# Mutating a minibinder against an endospore appendage protein

The target is the endospore appendages core domain-containing protein from Bacillaceae.

Target sequence: MCVSQGISGNCCCCPPAQLFQEKICGNFGPNNSVVVWTAFDVDDYVQGTFEIFNSASSTGNAAILITGVQSSFTTATPPGFSRAFSARLPIAFQIGSPSNTSGTFCITLYKRIRA

Starting binder sequence: SFKEIVRILQKLRERGLPAKEFLEAYRDFQKLNGPEGYKENMKEFLSEKMEELKEIFKDDPEAQEVIKEMEEELN

Predicted structure:
């Protein structure tokens, strides 16, 4: 805890650890089953948010697989819908799309920077 | 690519993390692409990477059972 200067002074304590944000967005096309992002090591990132939008013109569901160190999660996104999921210690993000199925994705990642 | 899937499995096993659960989730993910996509993708995956999978899970009979189920579903 910092001690204020006078009545309304500022904190002089060591700053907390800082988070560095990375954002990656792209498109996915039909007939695709690929890893769109993976961490180099299992603890490179502390948190991630994974977003997918399946175009309303798509005929099929877009599947996602989010892999973290403790668990993996998979689900499908219907045409015209968006989904967003947050995961701790993320390792990989995959998108699967059948024929005539396309859309966009965004990945927001957080890593800790030592002060 | 399938190399990236194997890399993820290897890293999880090396760190004592739930690699079997990832394999099961990958199976479910491929099924969400539809039955034809599942068969094509999983046939190719198992054809290319079976030896690596056997080595990764040689001491994990539950994961070996998941792999066996995948093979049976592709027939």
């Amino acid at each position: 805890m910092c001690v204020s200067q006078g009545i309304s002074g500022n904190c002089c304590c060591c700053p907390p650890a800082q988070l560095f944000q990375e954002k990656i967005c792209g498109n996915f096309g039909p007939n695709n089953s690929v890893v769109v992002w993976t961490a180099f090591d299992v603890d490179d990132y502390v948190q991630g948010t994974f977003e997918i939008f399946n175009s309303a013109s798509s005929t099929g569901n877009a599947a996602i697989l989010i892999t973290g160190v403790q668990s993996s999660f998979t689900t499908a996104t219907p045409p015209g819908f968006s989904r967003a999921f947050s995961a701790r210690l993320p390792i990989a993000f995959q998108i699967g799309s059948p024929s005539n199925t396309s859309g966009t994705f965004c990945i927001t990642l957080y890593k800790r920077i030592r002060a | 690519s399938f190399k990236e899937i194997v890399r993820i499995l290897q890293k999880l096993r090396e760190r004592g993390l739930p690699a079997k659960e990832f394999l099961e989730a990958y199976r479910d993910f491929q099924k969400l692409n539809g039955p034809e996509g599942y068969k094509e993708n999983m046939k190719e995956f198992l054809s290319e990477k079976m030896e690596e999978l056997k080595e990764i899970f040689k001491d994990d009979p539950e994961a070996q059972e998941v792999i066996k189920e995948m093979e049976e579903e592709l027939n």

All structures and effects here are computed rather than measured, with each effect drawn from a comparison of predicted interfaces.

## Design 1: P18R + F29L

With P18R + F29L, predicted affinity falls sharply from that of the starting binder, which remains the baseline. Binder Pro18, in a loop, rests against target Gln70, while Phe29 in helix 2 covers target strand residues Ala63, Ile64, Leu65, Gln94, Ile95 and Gly96. Leucine may be too small to replace that ring, but the mutant cannot be placed reliably, and either mutation could be responsible.

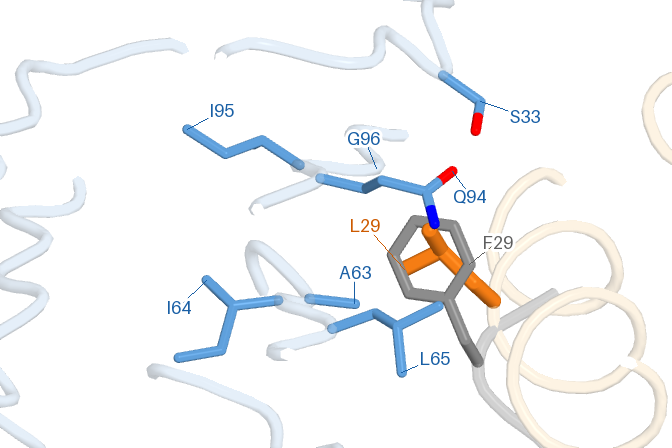
F29L near target Ala63, Leu65, Gln94 and Gly96, with the old side chain gray, the new one orange and target residues blue. Each close-up shows one of several predicted models, with close polar atoms joined by dashes; the text follows the consensus of the predictions, so the two can differ.

## Design 2: R15L + F29L

The predicted effect of R15L + F29L is strongly negative. In the baseline, Arg15 in helix 1 forms a salt bridge with target Asp41 and touches target Val42. Leucine cannot supply that charge, and the ring at binder position 29 is missing again. No dependable binding arrangement emerges, which casts suspicion on the shared F29L without isolating it.

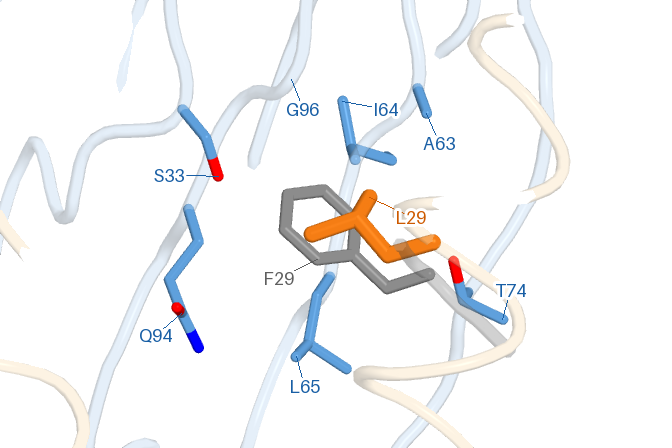
F29L beside target Ala63, Ile64, Leu65 and Gln94.

## Design 3: I8S + K11H

I8S + K11H, both in helix 1, is expected to hurt badly. Binder Lys11 hydrogen-bonds to the backbone of target Phe40; histidine loses this bond and lies against target Val42 and Ile91. Binder position 8 only grazes the target before and after, though serine removes nonpolar bulk that may support the helix. Binder Pro18 and Gln30 also lose their target contacts.

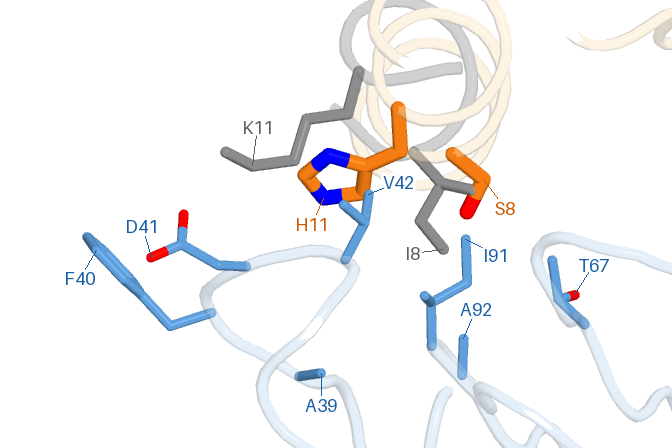
K11H and I8S with target Phe40, Val42, Ile91 and Ala92.

## Design 4: E4A + L32Q

Predicted affinity decreases greatly with E4A + L32Q. In the baseline, Glu4 in helix 1 leans on target Val35, and Leu32 in helix 2 meets target Ala63, Thr74 and Thr75. Alanine has less reach, and polar glutamine may be a poor partner for the methyl groups around Leu32. The mutant's placement is too uncertain to check either idea.

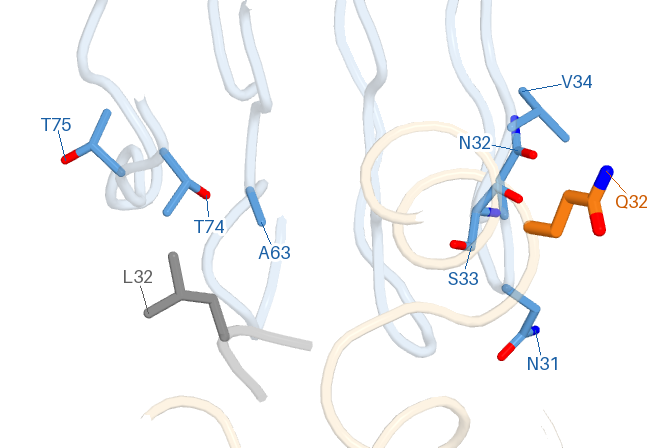
L32Q laid onto the baseline's pose, near target Ala63, Thr74 and Thr75.

## Design 5: E4G + N33F

E4G + N33F has a negative predicted effect. Binder Asn33, at the end of helix 2, touches target Gly96 and hydrogen-bonds to the backbone of target Ser97. Phenylalanine touches both but cannot make the bond. Binder Gly4 gives up target Val35 and may loosen helix 1, while binder Pro18 and Gln30 lose contacts too. The cost cannot be assigned to one mutation.

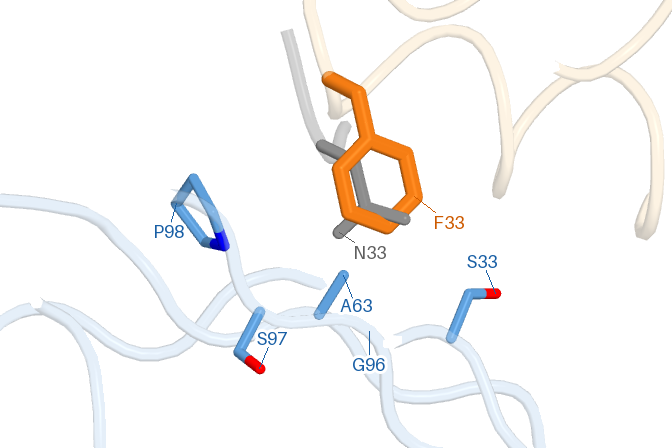
N33F beside target Gly96, Ser97 and Pro98.

## Design 6: L12E + L32F

When L12E + L32F is introduced, predicted affinity falls. Leu12 in helix 1 only brushes target Val69 and Ile91. Glutamate there reaches target Val42 but sits close to target Asp41, where the like charges probably repel. Binder Phe32 keeps target Thr74 and Thr75 and trades Ala63 for Ala76. The hydrogen bonds from binder Arg7 to target Thr38 and from binder Lys11 to target Phe40 disappear.

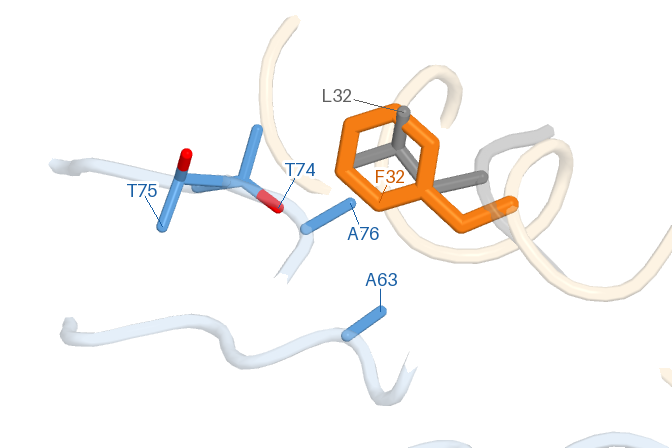
L32F with target Ala63, Thr74, Thr75 and Ala76.

## Design 7: Y26E + F29Q

For Y26E + F29Q, the predicted effect is negative and large. Both original rings project from helix 2 onto target Leu65, with Phe29 also covering the surrounding strands. Charged and polar replacements are costly to take out of water and probably suit this patch poorly. The prediction offers no trustworthy complex in which to inspect them.

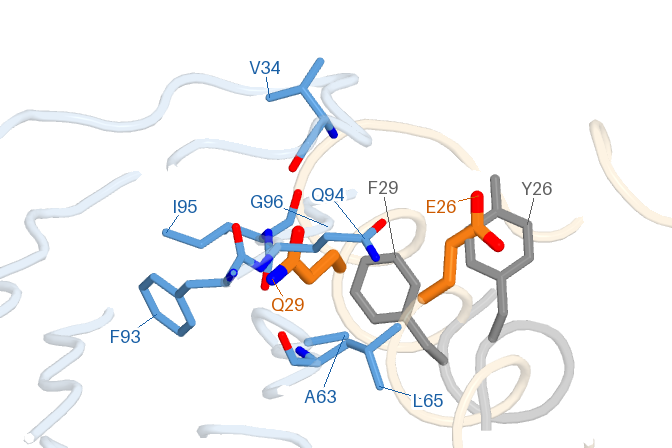
F29Q and Y26E laid onto the baseline's pose, near target Ala63, Leu65 and Gln94.

## Design 8: G34N + M50D

With G34N + M50D, predicted affinity rises, and both mutations enter the baseline. Neither binder position 34, in a loop, nor position 50, in helix 3, makes a lasting target contact before or after. Elsewhere, binder Lys11 shifts its backbone hydrogen bond from target Phe40 to Ala39, and binder Leu12 gains target Ile91. Binder Arg7 loses its bond to target Thr38, and binder Pro18 leaves target Gln70. These mixed changes do not explain the gain.

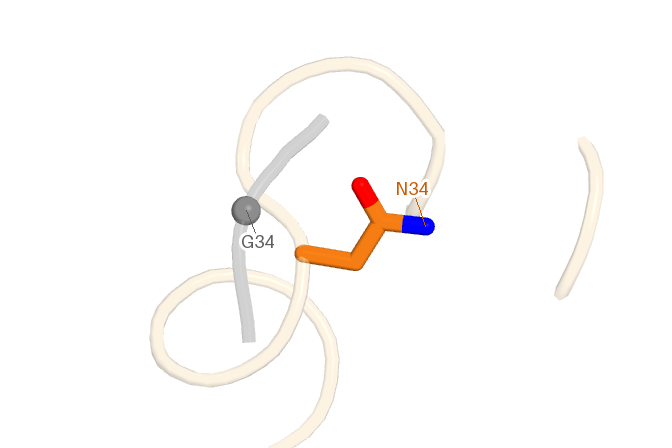
G34N, with no target residue close enough to be drawn.

## Design 9: E4R + F22N

E4R + F22N is expected to hurt. Phe22 in helix 2 rests on target Thr67, whereas asparagine hydrogen-bonds to target Ser72, and nearby binder Tyr26 loses target Leu65. Binder Arg4 stays against target Val35 and adds a hydrogen bond to its backbone. The new polar bonds apparently fail to make up for the nonpolar contact lost along helix 2.

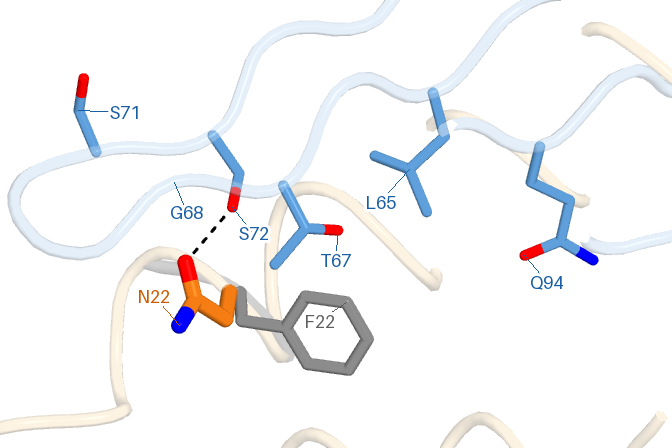
F22N among target Leu65, Thr67 and Ser72.

## Design 10: K11L + F22L

The predicted effect of K11L + F22L is positive, and this design becomes the baseline. Binder Leu11 replaces lysine's hydrogen bond to the target Ala39 backbone with close contact against target Asp41 and Val42. Binder Arg7 now bonds to that backbone and to target Thr38. Binder Leu22 preserves the contact with target Thr67, although binder Tyr26 loses target Leu65. Leucine at position 11 may leave the backbone site free for Arg7, but the credit belongs to the pair.

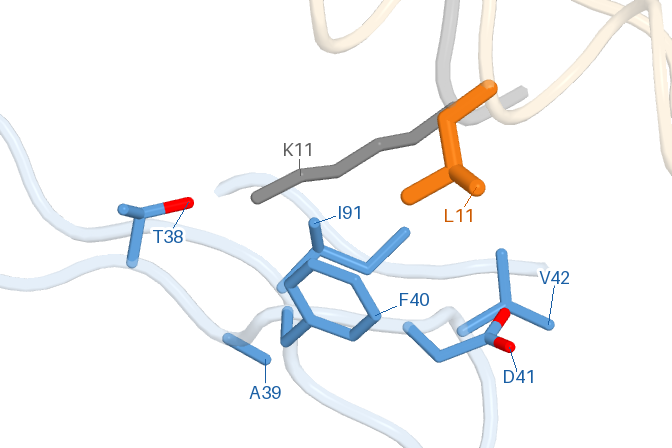
K11L with target Thr38, Ala39, Asp41 and Val42.

## Design 11: S1K + F29M

Predicted affinity falls steeply with S1K + F29M. The binder's first residue only skims the target in either form. Binder Met29 retains target Ala63, Leu65 and Gln94 but loses Ile64, Ile95 and Gly96, suggesting that a flexible chain cannot cover these strands as a flat ring does. New contacts from binder Leu22 and Tyr26 to target Leu65 do not compensate.

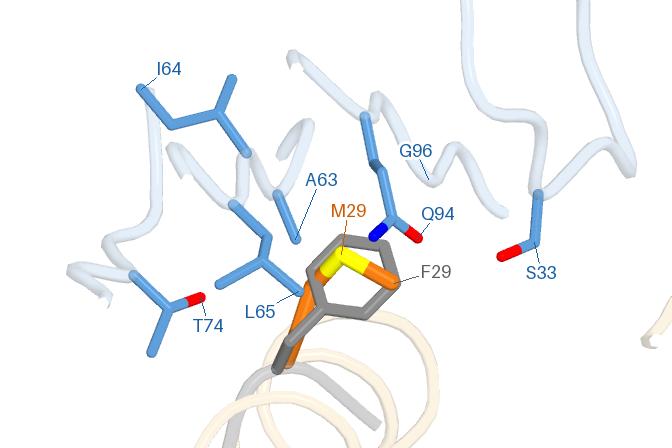
F29M near target Ala63, Ile64, Leu65, Gln94 and Gly96.

## Design 12: E4R + R15Q

E4R + R15Q brings a large decrease in predicted affinity. Binder Gln15 still touches target Val42 but, being neutral, loses the salt bridge to target Asp41. Binder Arg4 meets target Val35 as glutamate did, while binder Arg7 loses its hydrogen bonds to target Thr38 and Ala39. Both the missing charge pair and the disturbance at Arg7 are plausible causes.

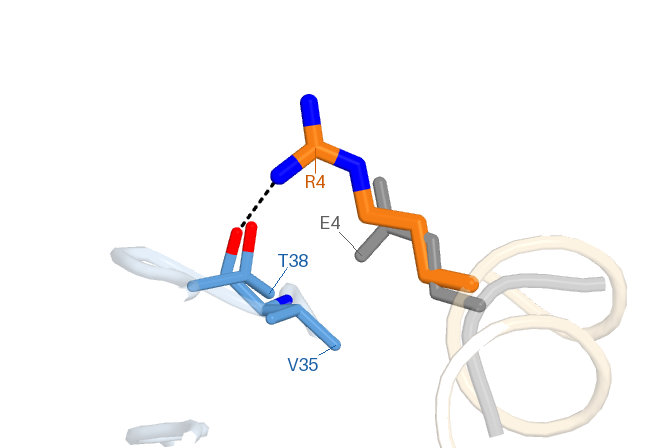
E4R beside target Val35 and Thr38.

## Design 13: L11R + L12Y

The neighbouring mutations L11R + L12Y are expected to hurt severely. Binder Arg11 exchanges contact with target Asp41 and Val42 for a hydrogen bond to the target Phe40 backbone. Binder Tyr12 reaches target Thr67 and Ile91 and bonds to the target Gly68 backbone, and binder Arg15 adds a salt bridge to target Asp43. Despite these additions, binder Arg7 loses its bonds to target Thr38 and Ala39, perhaps because another long cation crowds the same loop.

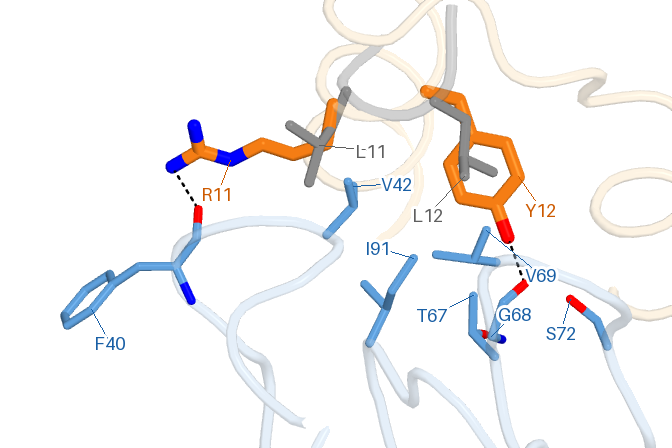
L11R and L12Y with target Phe40, Val42, Thr67, Gly68 and Ile91.

## Design 14: A25L + N33F

Predicted affinity increases with A25L + N33F, and both are carried into the baseline. In helix 2, Ala25 touches only target Ser72, whereas leucine also reaches target Leu65 and Phe73. Binder Phe33 gives up asparagine's hydrogen bond but spreads over target Ser33, Ala63, Gly96, Ser97 and Pro98. Binder Leu22 gains target Leu65 as well.

Broader nonpolar coverage is the likely benefit. N33F made fewer contacts in the unfavorable design 5, so its value may depend on the residues around it, or E4G may have masked it.

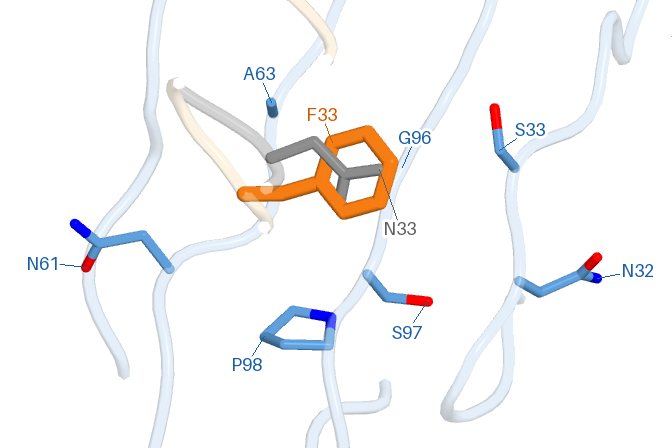
N33F among target Ser33, Ala63, Gly96, Ser97 and Pro98.

## Design 15: R7Y + F29L

R7Y + F29L has a strongly negative predicted effect. It removes both the helix 1 arginine that bonds to target Thr38 and Ala39 and the helix 2 ring that covers the strands around target Leu65. The mutant finds no convincing position on the target. Since earlier designs with F29L fare similarly, this says little about tyrosine itself.

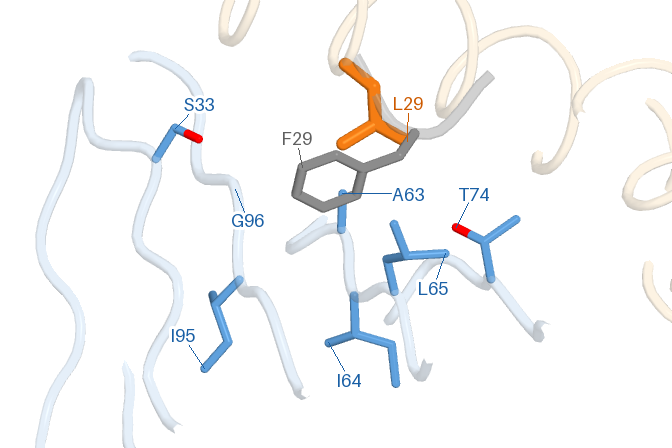
F29L near target Ala63, Leu65, Ile95 and Gly96.

## Design 16: E4Y + F29N

With E4Y + F29N, predicted affinity falls far below the baseline. Tyrosine adds bulk where binder Glu4 meets target Val35, and asparagine puts a small polar amide in place of the binder's Phe29 ring. The modelled complex is too uncertain to reveal new contacts, but the result fits a need for broad aromatic coverage at position 29.

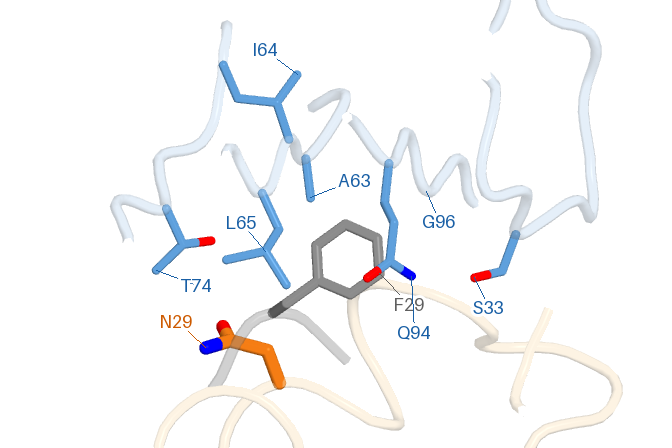
F29N with target Ala63, Ile64, Leu65 and Gln94.

## Design 17: L11K + L25A

L11K + L25A, which restores two starting residues, is expected to hurt. Binder Lys11 bonds to the backbone of target Ala39 and Phe40 instead of lying against target Asp41 and Val42. Binder Ala25 scarcely reaches the strands that leucine covered, and binder Leu22 loses target Leu65. Extra polar contacts, including a salt bridge from binder Arg15 to target Asp43, again seem a poor exchange for close nonpolar fit.

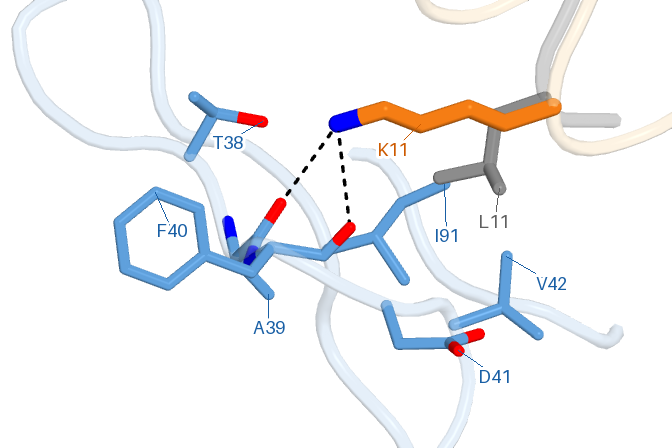
L11K beside target Ala39, Phe40, Asp41 and Val42.

## Design 18: L12F + L17Q

Predicted affinity decreases with L12F + L17Q. Binder Leu17, in the loop after helix 1, nestles against target Val42 and Val69, whereas glutamine only grazes Val69. Binder Phe12 makes firmer contact with target Thr67 and Ile91 than leucine did, but binder Leu22 loses target Leu65. Uncovering the valines may outweigh anything the ring adds, or the ring may itself disturb the fit.

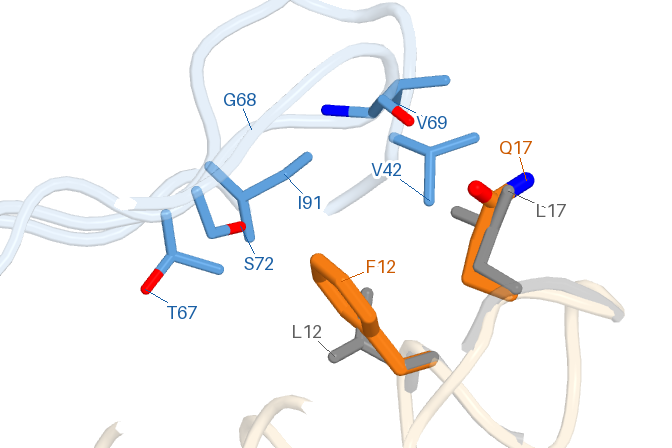
L12F and L17Q with target Val42, Thr67, Val69 and Ile91.

## Design 19: E4M + D28L

E4M + D28L leaves predicted affinity essentially unchanged, and the baseline stands. Binder Met4 keeps target Val35 and adds Thr38. In helix 2, Leu28 settles against target Thr74, which aspartate hardly reached. Binder Phe29 also gains that threonine, but binder Leu25 loses target Leu65, so the gains and the loss may cancel.

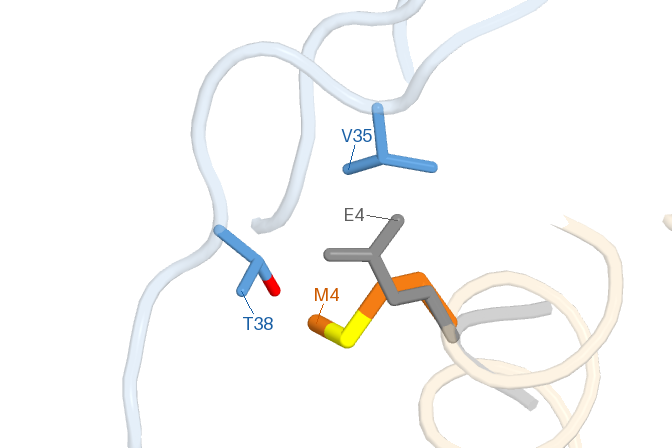
E4M beside target Val35 and Thr38.

## The resulting binder

Design 14 is the best overall, with predicted affinity far above that of the starting binder. It carries G34N + M50D, K11L + F22L and A25L + N33F, and its interface is predicted with confidence.

Final binder sequence: SFKEIVRILQLLRERGLPAKELLELYRDFQKLFNPEGYKENMKEFLSEKDEELKEIFKDDPEAQEVIKEMEEELN

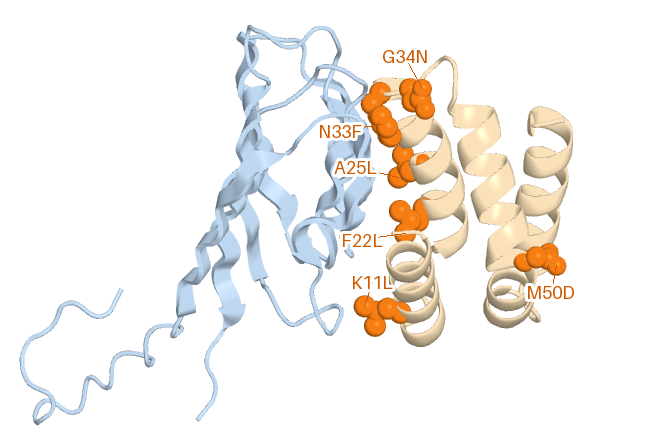
The whole final complex, with the target pale blue, the binder pale orange and side chains that differ from the start as orange spheres.

## What this target wants from a binder

The predictions favor a nonpolar face on helix 2, laid across the target's strands. Binder Phe29 is its center, covering target Ala63 to Leu65 and Gln94 to Gly96. Every design that replaces it, whether with leucine, methionine, glutamine or asparagine, has much lower predicted affinity. Around it, the favored binder has leucines at positions 22, 25 and 32, and a phenylalanine at 33 that extends to target Pro98.

Along helix 1 and the following loop, the predictions favor two arginines with nonpolar neighbours. Binder Arg7 hydrogen-bonds to target Thr38 and the Ala39 backbone, and binder Arg15 pairs with target Asp41. Binder Ile8 meets target Val35 and Ala92, while binder Leu11 and Leu17 share target Val42. Binder Glu4 rests on target Val35, and no design that replaces it improves on its baseline. Binder Asn34 and Asp50 are favored together for reasons the contacts do not reveal.

The predictions argue against polar replacements at binder positions 8, 17, 22, 29 and 32, a negative charge near target Asp41, and removal of the Arg15 salt bridge. Added hydrogen bonds are no sure gain when they displace nonpolar contact. Because the mutations come in pairs, these preferences are inferences, best supported where a pattern repeats, as it does at Phe29.